A helix face with small alanines set among larger, mostly nonpolar side chains poses a problem of shape, since it offers few charges with which to steer a partner. The site considered here, on a putative acetyltransferase from Boseongicola, was such a surface, bordered by strands and loops whose backbone could make hydrogen bonds. The binder was a nanobody.

The target sequence, possibly a single domain of the protein, was: MNDVSIRAAESKDADAIRAVINAAYAVWSVTLPDLPNVASGVAEDIAAGRVWIATEREVTIGCLIGSVVLGRWHLANIAVAPDHGRRGVGQALMAFAVAQATMSGVDEMALATHRKMRGVIAFYKRLGWEVSGEDGNKVMMRRGIER

The starting nanobody was: QVQLQESGGGLVMTGGSLRLSCAVSGRSLITYAIAWFRQAPGKEREFVSGMFWSADSTYSADSVKDRFTISRDKTKNTVYLQMNSLKPEDTAVYYCAAIDLLRRPGIRNPSSYYYWGQGTQVTVSS

Residues are numbered sequentially along each chain, not by an antibody scheme. Every structure and outcome here came from computational prediction, and none from experiment. Each trial was compared with its parent, the best design up to that point.

At the start, the nanobody's CDR1 loop rested Ile30 and Thr31 near one end of the target helix, around Gln91 and Ala92. CDR2 covered the target's Phe96 and reached the strand at Ile6, while CDR3 stretched from Met94 and Met103 to the tail beyond Arg143. Framework Lys74 hydrogen-bonded to the target's Val4 backbone and Ser5.

Trial 1 changed leucine 102 to tyrosine in CDR3, and predicted binding was greatly reduced. The leucine had lain against the target's Gln91, Met94 and Ala95, its backbone hydrogen-bonded to Arg143. With tyrosine, the complex could not be placed reliably. A rigid ring may have been too large for the space, although there were no new contacts to check this against.

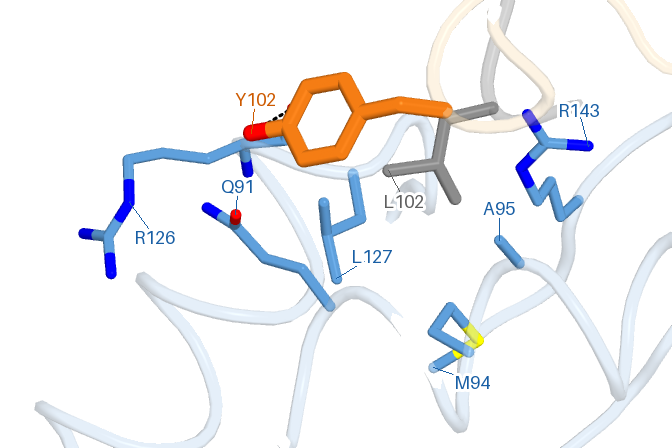
Leucine 102 (old side chain, gray) to tyrosine (new, orange), with target residues including Met94, Ala95 and Arg143 in blue. Only one of the repeated predictions is pictured each time, with dashes for its possible hydrogen bonds; the discussion ignores those that don't recur across predictions.

In trial 2, leucine 102 to arginine sharply reduced predicted binding. No dependable arrangement emerged to replace the leucine's contacts. Arginine is flexible, but it is long and charged, plausibly a poor match for a nonpolar spot close to the target's own Arg143.

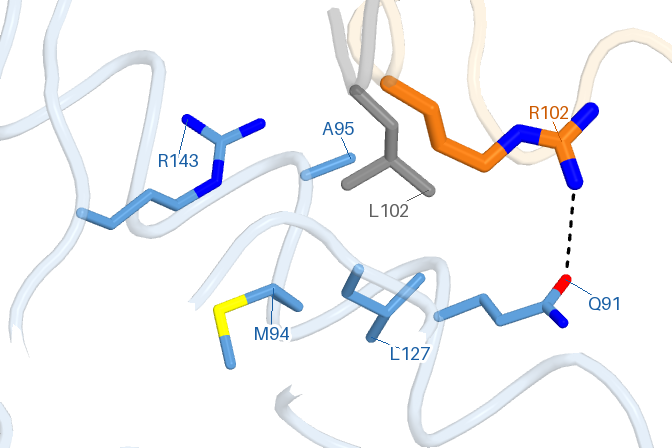
Leucine 102 to arginine, beside the target's Met94, Leu127 and Arg143.

Trial 3 took serine 54 to leucine in CDR2. Predicted binding was improved, and this design became the parent. Serine had contributed a backbone-to-backbone hydrogen bond with the target's Ile6. Leucine kept that bond and added side-chain packing against Val4 and Ile6, probably burying nonpolar surface that serine had left uncovered. The binder's Ile30 meanwhile traded Val4 and Ala92 for Gly88.

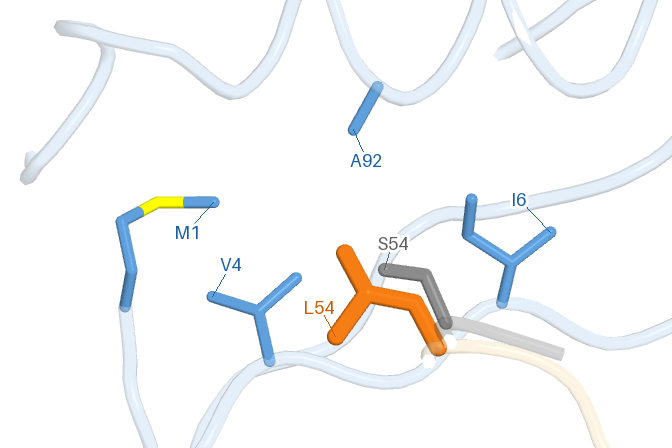
Serine 54 to leucine, with target residues Met1, Val4, Ile6 and Ala92.

Leucine 54 to phenylalanine, in trial 4, reduced predicted binding by a wide margin. Where leucine had fitted against the target's Val4 and Ile6, the aromatic version gave no trustworthy complex. Both residues are hydrophobic, so size or shape was the likelier difficulty.

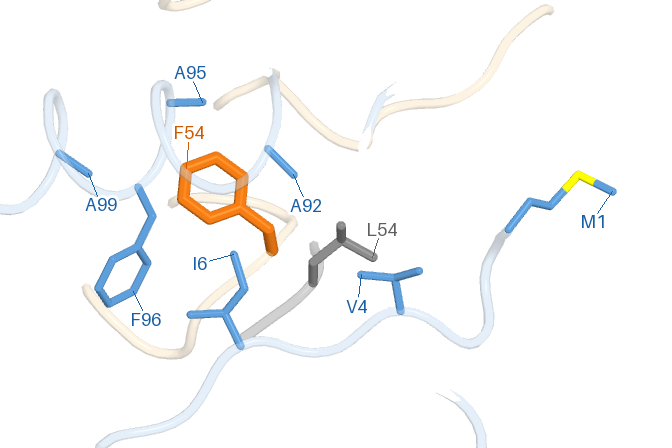
Leucine 54 to phenylalanine, near the target's Val4, Ile6 and Phe96.

Trial 5 tested leucine 102 to tyrosine on the parent carrying Leu54, and predicted binding was heavily reduced. Leucine's packing on the target's Met94 and Ala95 and its bond to Arg143 gave way to an uncertain placement. The change in CDR2 had apparently not made tyrosine any easier to accommodate.

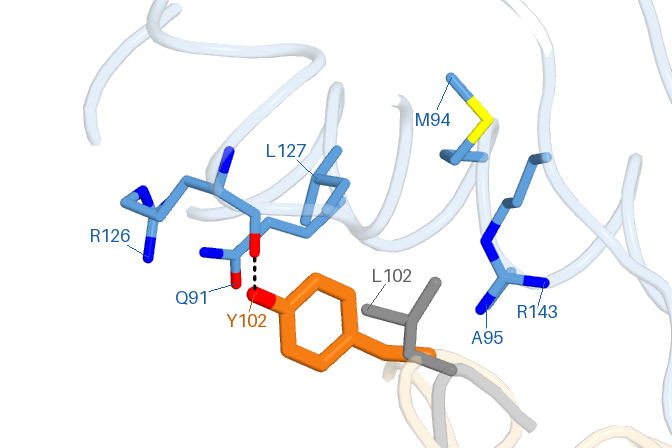
Leucine 102 to tyrosine, among target residues Gln91, Met94, Ala95 and Arg143.

With leucine 102 to asparagine in trial 6, predicted binding was reduced. Asparagine hydrogen-bonded to the target backbone at Gln91 and Ala95 and touched Met94, Ala95 and Leu127. However, the nanobody shifted: the bond to Arg143 passed to its Leu101, and its Leu54 lost both Val4 and the backbone bond with Ile6. New local bonds seemed not to repay losses elsewhere in the interface.

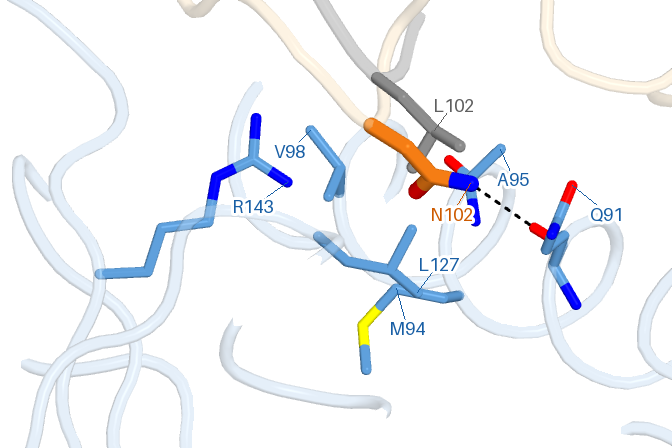
Asparagine in place of leucine 102, with the target's Gln91, Ala95 and Leu127.

Trial 7, phenylalanine 52 to glycine in CDR2, reduced predicted binding. The ring had covered the target's Phe96, Ala99 and Met103, whereas glycine held no lasting contact. The binder's Tyr59 reached Met103 and its Asp56 gained a backbone bond with Ile6, though Ala55 lost its packing there. Removing the side chain probably left too much of the helix bare.

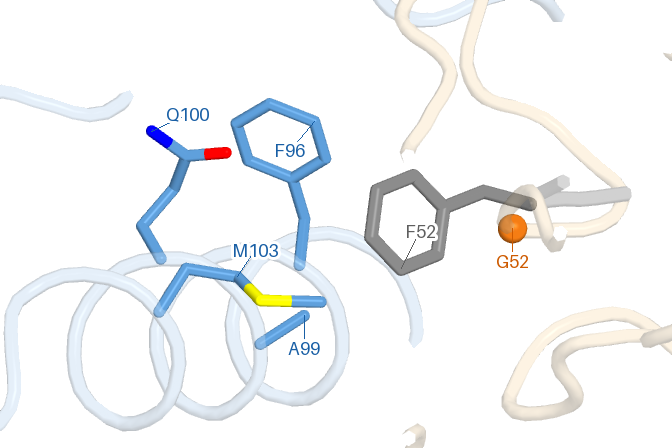
Phenylalanine 52 to glycine, opposite the target's Phe96, Ala99 and Met103.

Trial 8 combined phenylalanine 52 to methionine with leucine 101 to tryptophan, and predicted binding was reduced. Methionine settled on the target's Ala95 and Phe96. Tryptophan kept leucine's contacts with Ala95 and Ala99 and added Val98 and Thr102. The binder's Tyr59 gained Met103, but farther along CDR3, Pro105 lost Ile145 and Ile107 lost Met103. This trial alone could not assign the cost to either mutation.

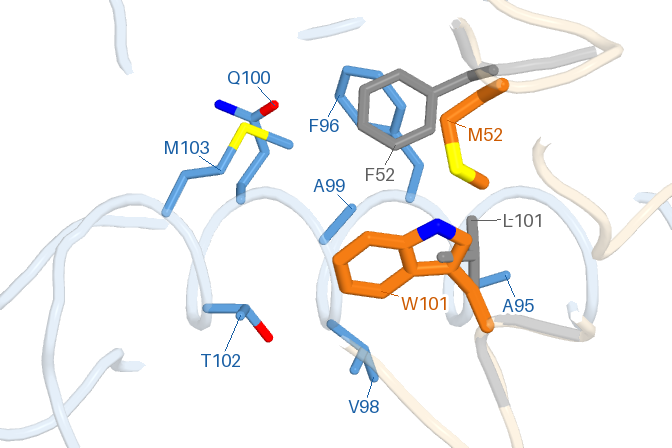
Leucine 101 to tryptophan and phenylalanine 52 to methionine, along the target helix from Ala95 to Met103.

In trial 9, leucine 54 to phenylalanine was paired with glycine 106 to serine, and predicted binding was much reduced. Leu54 had engaged the target's Val4 and Ile6, while Gly106 in CDR3 had only grazed Glu146. The double mutant had no reliable placement. Phenylalanine alone had done the same, so little could be learned about serine.

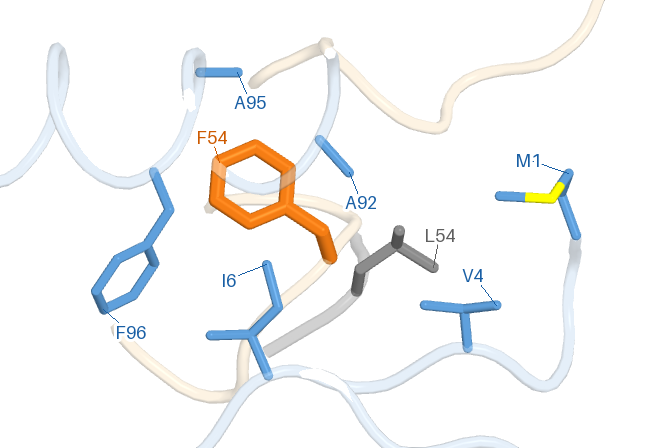
Leucine 54 to phenylalanine, with target residues Val4, Ile6 and Ala92.

Isoleucine 30 to threonine and leucine 102 to isoleucine together reduced predicted binding in trial 10. The smaller, more polar threonine kept the target's Met1 but let go of Gly88. Isoleucine preserved leucine's contacts and added Leu127. Either lost CDR1 packing or isoleucine's branching close to the backbone could have been responsible.

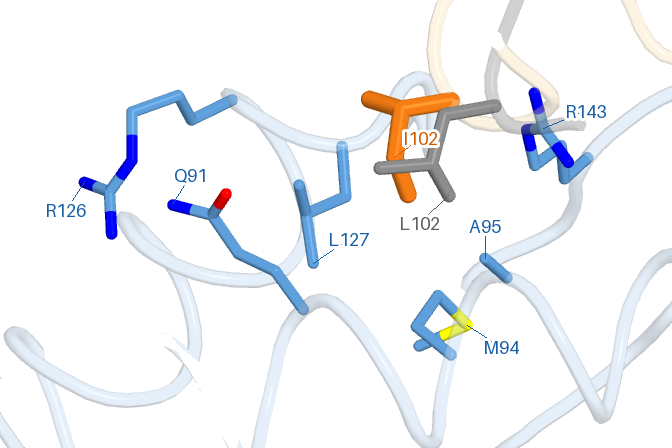
Leucine 102 to isoleucine, beside the target's Met94, Ala95 and Leu127.

Trial 11 made phenylalanine 52 to methionine on its own. Predicted binding was improved, and the mutation was carried forward. The side chain kept the target's Phe96 and exchanged Ala99 and Met103 for Ala92 and Ala95. The binder's Ile107 and Tyr59 picked up Ala99 and Met103, respectively, while Ala55 lost Ile6. A flexible nonpolar chain may have followed the helix better than a ring while still covering it, as glycine could not. This also pointed to tryptophan as the liability in trial 8.

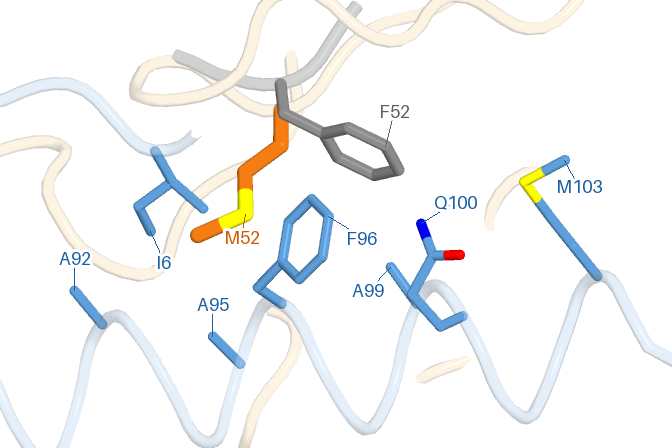
Phenylalanine 52 to methionine, with the target's Ala92, Ala95, Phe96 and Ala99.

Trial 12 changed leucine 101 to tyrosine, which strongly reduced predicted binding. Leucine had touched the target's Ala95; tyrosine instead lay on Val98 and Ala99 and hydrogen-bonded to Thr102. The binder's Met52 moved onto Ala99, losing Ala92 and Phe96, and Ile107 lost Ala99. Like tryptophan, this ring seemed to make its contacts at its neighbors' expense.

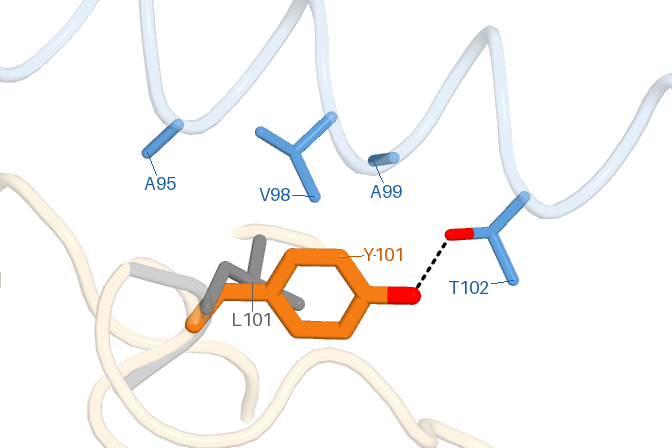
Leucine 101 to tyrosine, facing target residues Ala95, Val98, Ala99 and Thr102.

Leucine 101 to proline, in trial 13, greatly improved predicted binding and gave the next parent. Proline touched the target's Val98 in place of Ala95, and the binder's Met52 swapped Ala92 for Ala99 while keeping Phe96. These modest changes did not explain so large a gain. Proline is compact and restricts the backbone, so it may have held CDR3 in a suitable shape without crowding nearby residues.

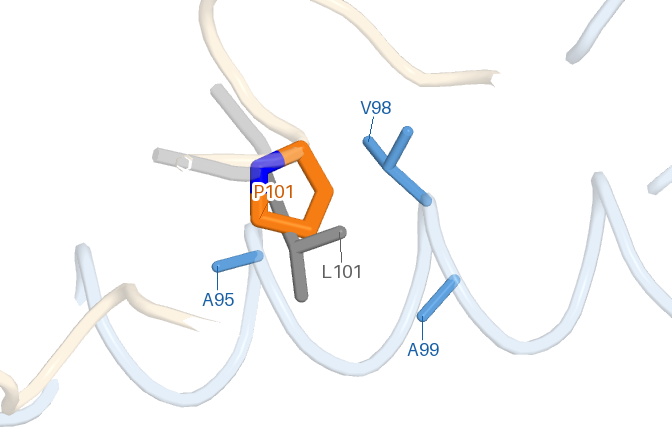
Leucine 101 to proline, next to the target's Ala95, Val98 and Ala99.

When trial 14 changed threonine 31 to leucine in CDR1, predicted binding was reduced. Threonine had touched the target's Gln91 and Ala95, whereas leucine touched Gln91 and Ala92. The binder's Ile30 lost Gly88, though Tyr59 gained Gln100. The larger side chain may have nudged CDR1 out of position.

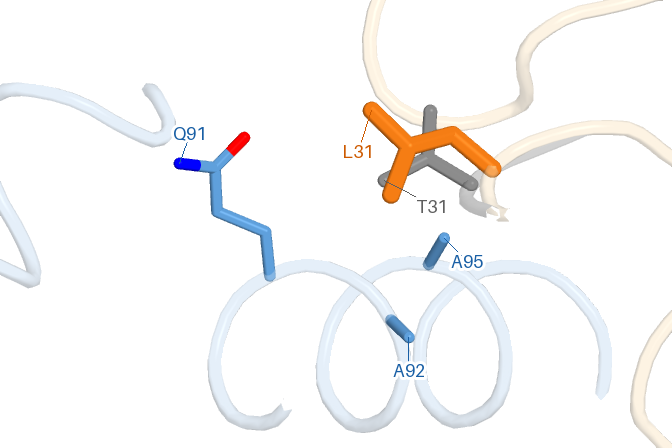
Threonine 31 to leucine, with target residues Gln91, Ala92 and Ala95.

Trial 15 put leucine 54 to phenylalanine into the parent carrying Met52 and Pro101, and predicted binding was steeply reduced. This time the contacts could be read. The backbone bond with the target's Ile6 survived, but the ring lay against Met1 instead of Val4 and Ile6. The binder's Ile30 gained Ala92, and Lys74 lost its bond to Ser5. This supported the idea that the ring did not fit where leucine had.

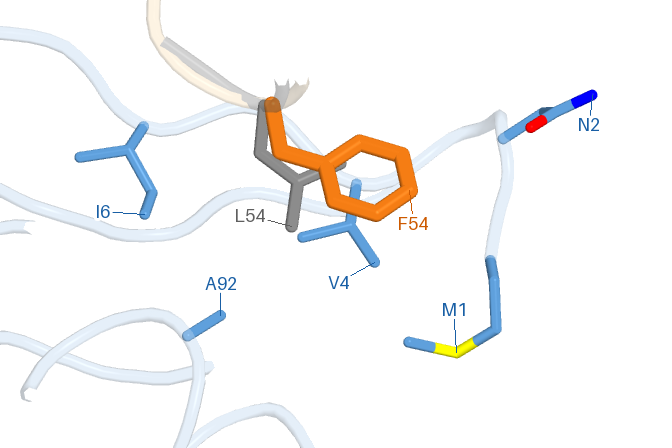
Leucine 54 to phenylalanine, near the target's Met1, Val4 and Ile6.

Trial 16 joined serine 57 to glutamine in CDR2 with arginine 108 to alanine in CDR3. Predicted binding was improved, and both entered the parent. Serine had only brushed the target's Phe96 and Gln100, while the longer glutamine rested on Phe96. Alanine kept arginine's contact with Met103, and the binder's Tyr59 gained Gln100. Better coverage of Phe96 or removal of a long charged chain could each have helped, but their effects were not separated.

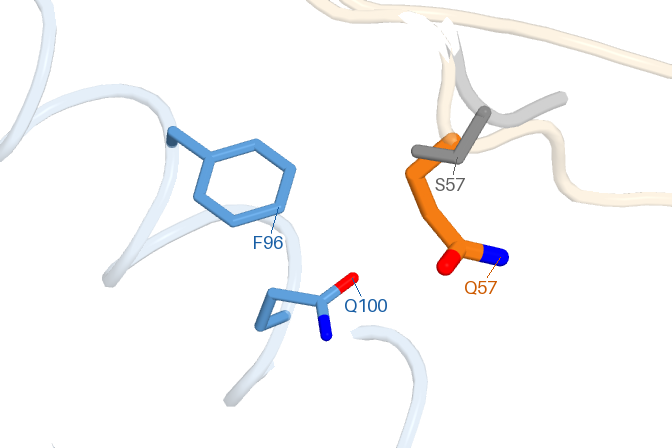
Serine 57 to glutamine, beside the target's Phe96 and Gln100.

In trial 17, leucine 102 to methionine with isoleucine 107 to glycine left predicted binding severely reduced. Methionine retained leucine's contacts and added the target's Leu127. Glycine, however, scarcely reached Thr102 and Met103, where isoleucine had covered Ala99 and Met103. The binder's Pro105 gained packing on Thr102, but Gly106 lost a backbone bond with Glu146, Ala108 lost Met103 and Tyr59 lost Gln100. The pattern suggested that glycine had loosened the loop, though methionine could not be cleared.

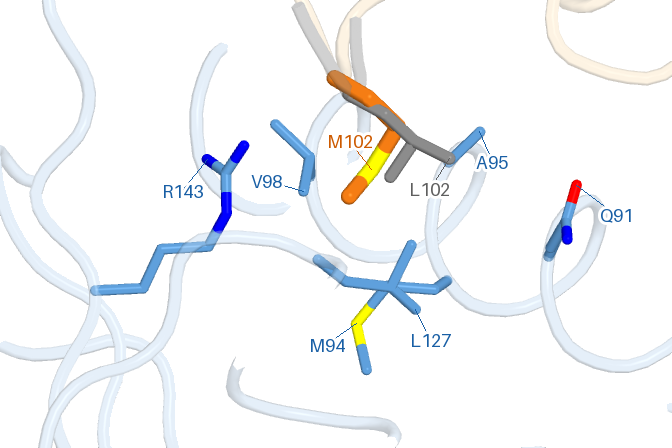
Leucine 102 to methionine, among the target's Met94, Ala95, Leu127 and Arg143.

Trial 18 paired leucine 102 to alanine with proline 105 to tyrosine, and predicted binding was drastically reduced. Alanine kept the target's Ala95 and the bond to Arg143 but no longer reached Met94. Tyrosine lay on Ile145 and Glu146 as proline had, without the backbone bond to Thr102. The binder's Pro101 gained a bond to Arg143, while Thr31 lost Ala95 and Ala108 lost Met103. Both diminished packing and a less constrained loop were plausible causes.

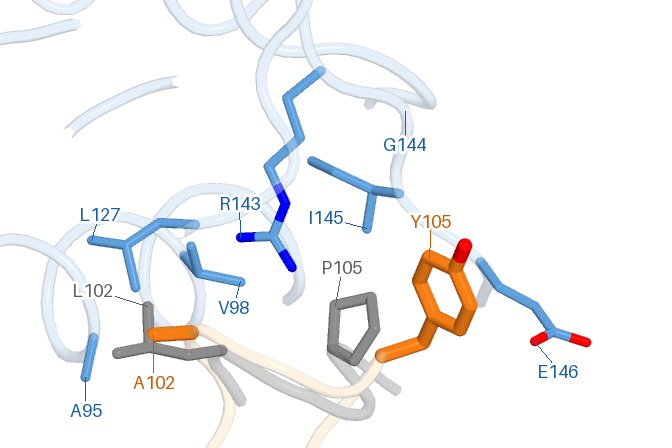
Leucine 102 to alanine and proline 105 to tyrosine, with the target's Ala95, Arg143, Ile145 and Glu146.

The best design overall came from trial 16 and carried Met52, Leu54, Gln57, Pro101 and Ala108. Its predicted binding was greatly improved over the start, and its interface was modelled with confidence.

Its sequence was: QVQLQESGGGLVMTGGSLRLSCAVSGRSLITYAIAWFRQAPGKEREFVSGMMWLADQTYSADSVKDRFTISRDKTKNTVYLQMNSLKPEDTAVYYCAAIDPLRRPGIANPSSYYYWGQGTQVTVSS

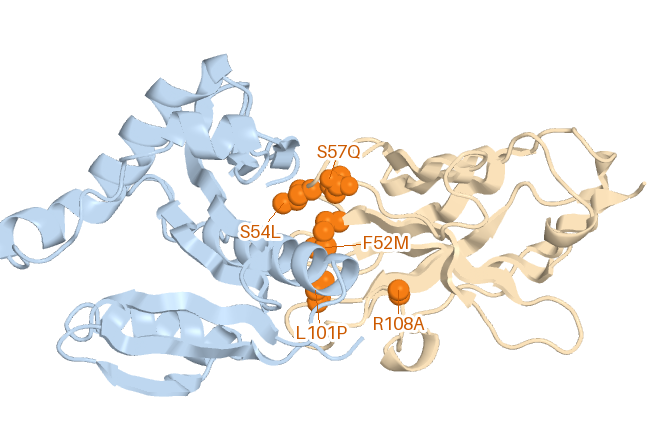
The final complex, with the target pale blue, the nanobody pale orange and side chains that differ from the start as orange spheres.

The predictions favored covering this target's helix with nonpolar side chains of moderate size. That meant flexible methionine at binder position 52 over Ala95, Phe96 and Ala99, compact proline at 101 against Val98, and leucine at 102 against Met94 and Ala95. No replacement for Leu102 did better, alone or in a pair. Ile107 and Tyr59 covered the region around the target's Met103, and Gln57 and Ala108 were favored together.

At the edges, the favored design placed leucine at 54 against the target's Val4 and kept Ile30 and the small Thr31 in CDR1. It also held hydrogen bonds on both flanks: the binder's Leu54 and Asp56 backbones with Ile6, Lys74 with the target's first few residues, and the CDR3 backbone with Thr102, Arg143 and Glu146.

The predictions argued against aromatic rings at binder positions 54, 101 and 102, arginine or asparagine at 102, leucine at 31 and glycine at 52. Less certainly, they discouraged giving up Pro105 or Ile107. Extra contacts at one residue often accompanied weaker predicted binding, so the side chains to prefer were those that filled the available space while leaving the surrounding packing and backbone bonds largely intact.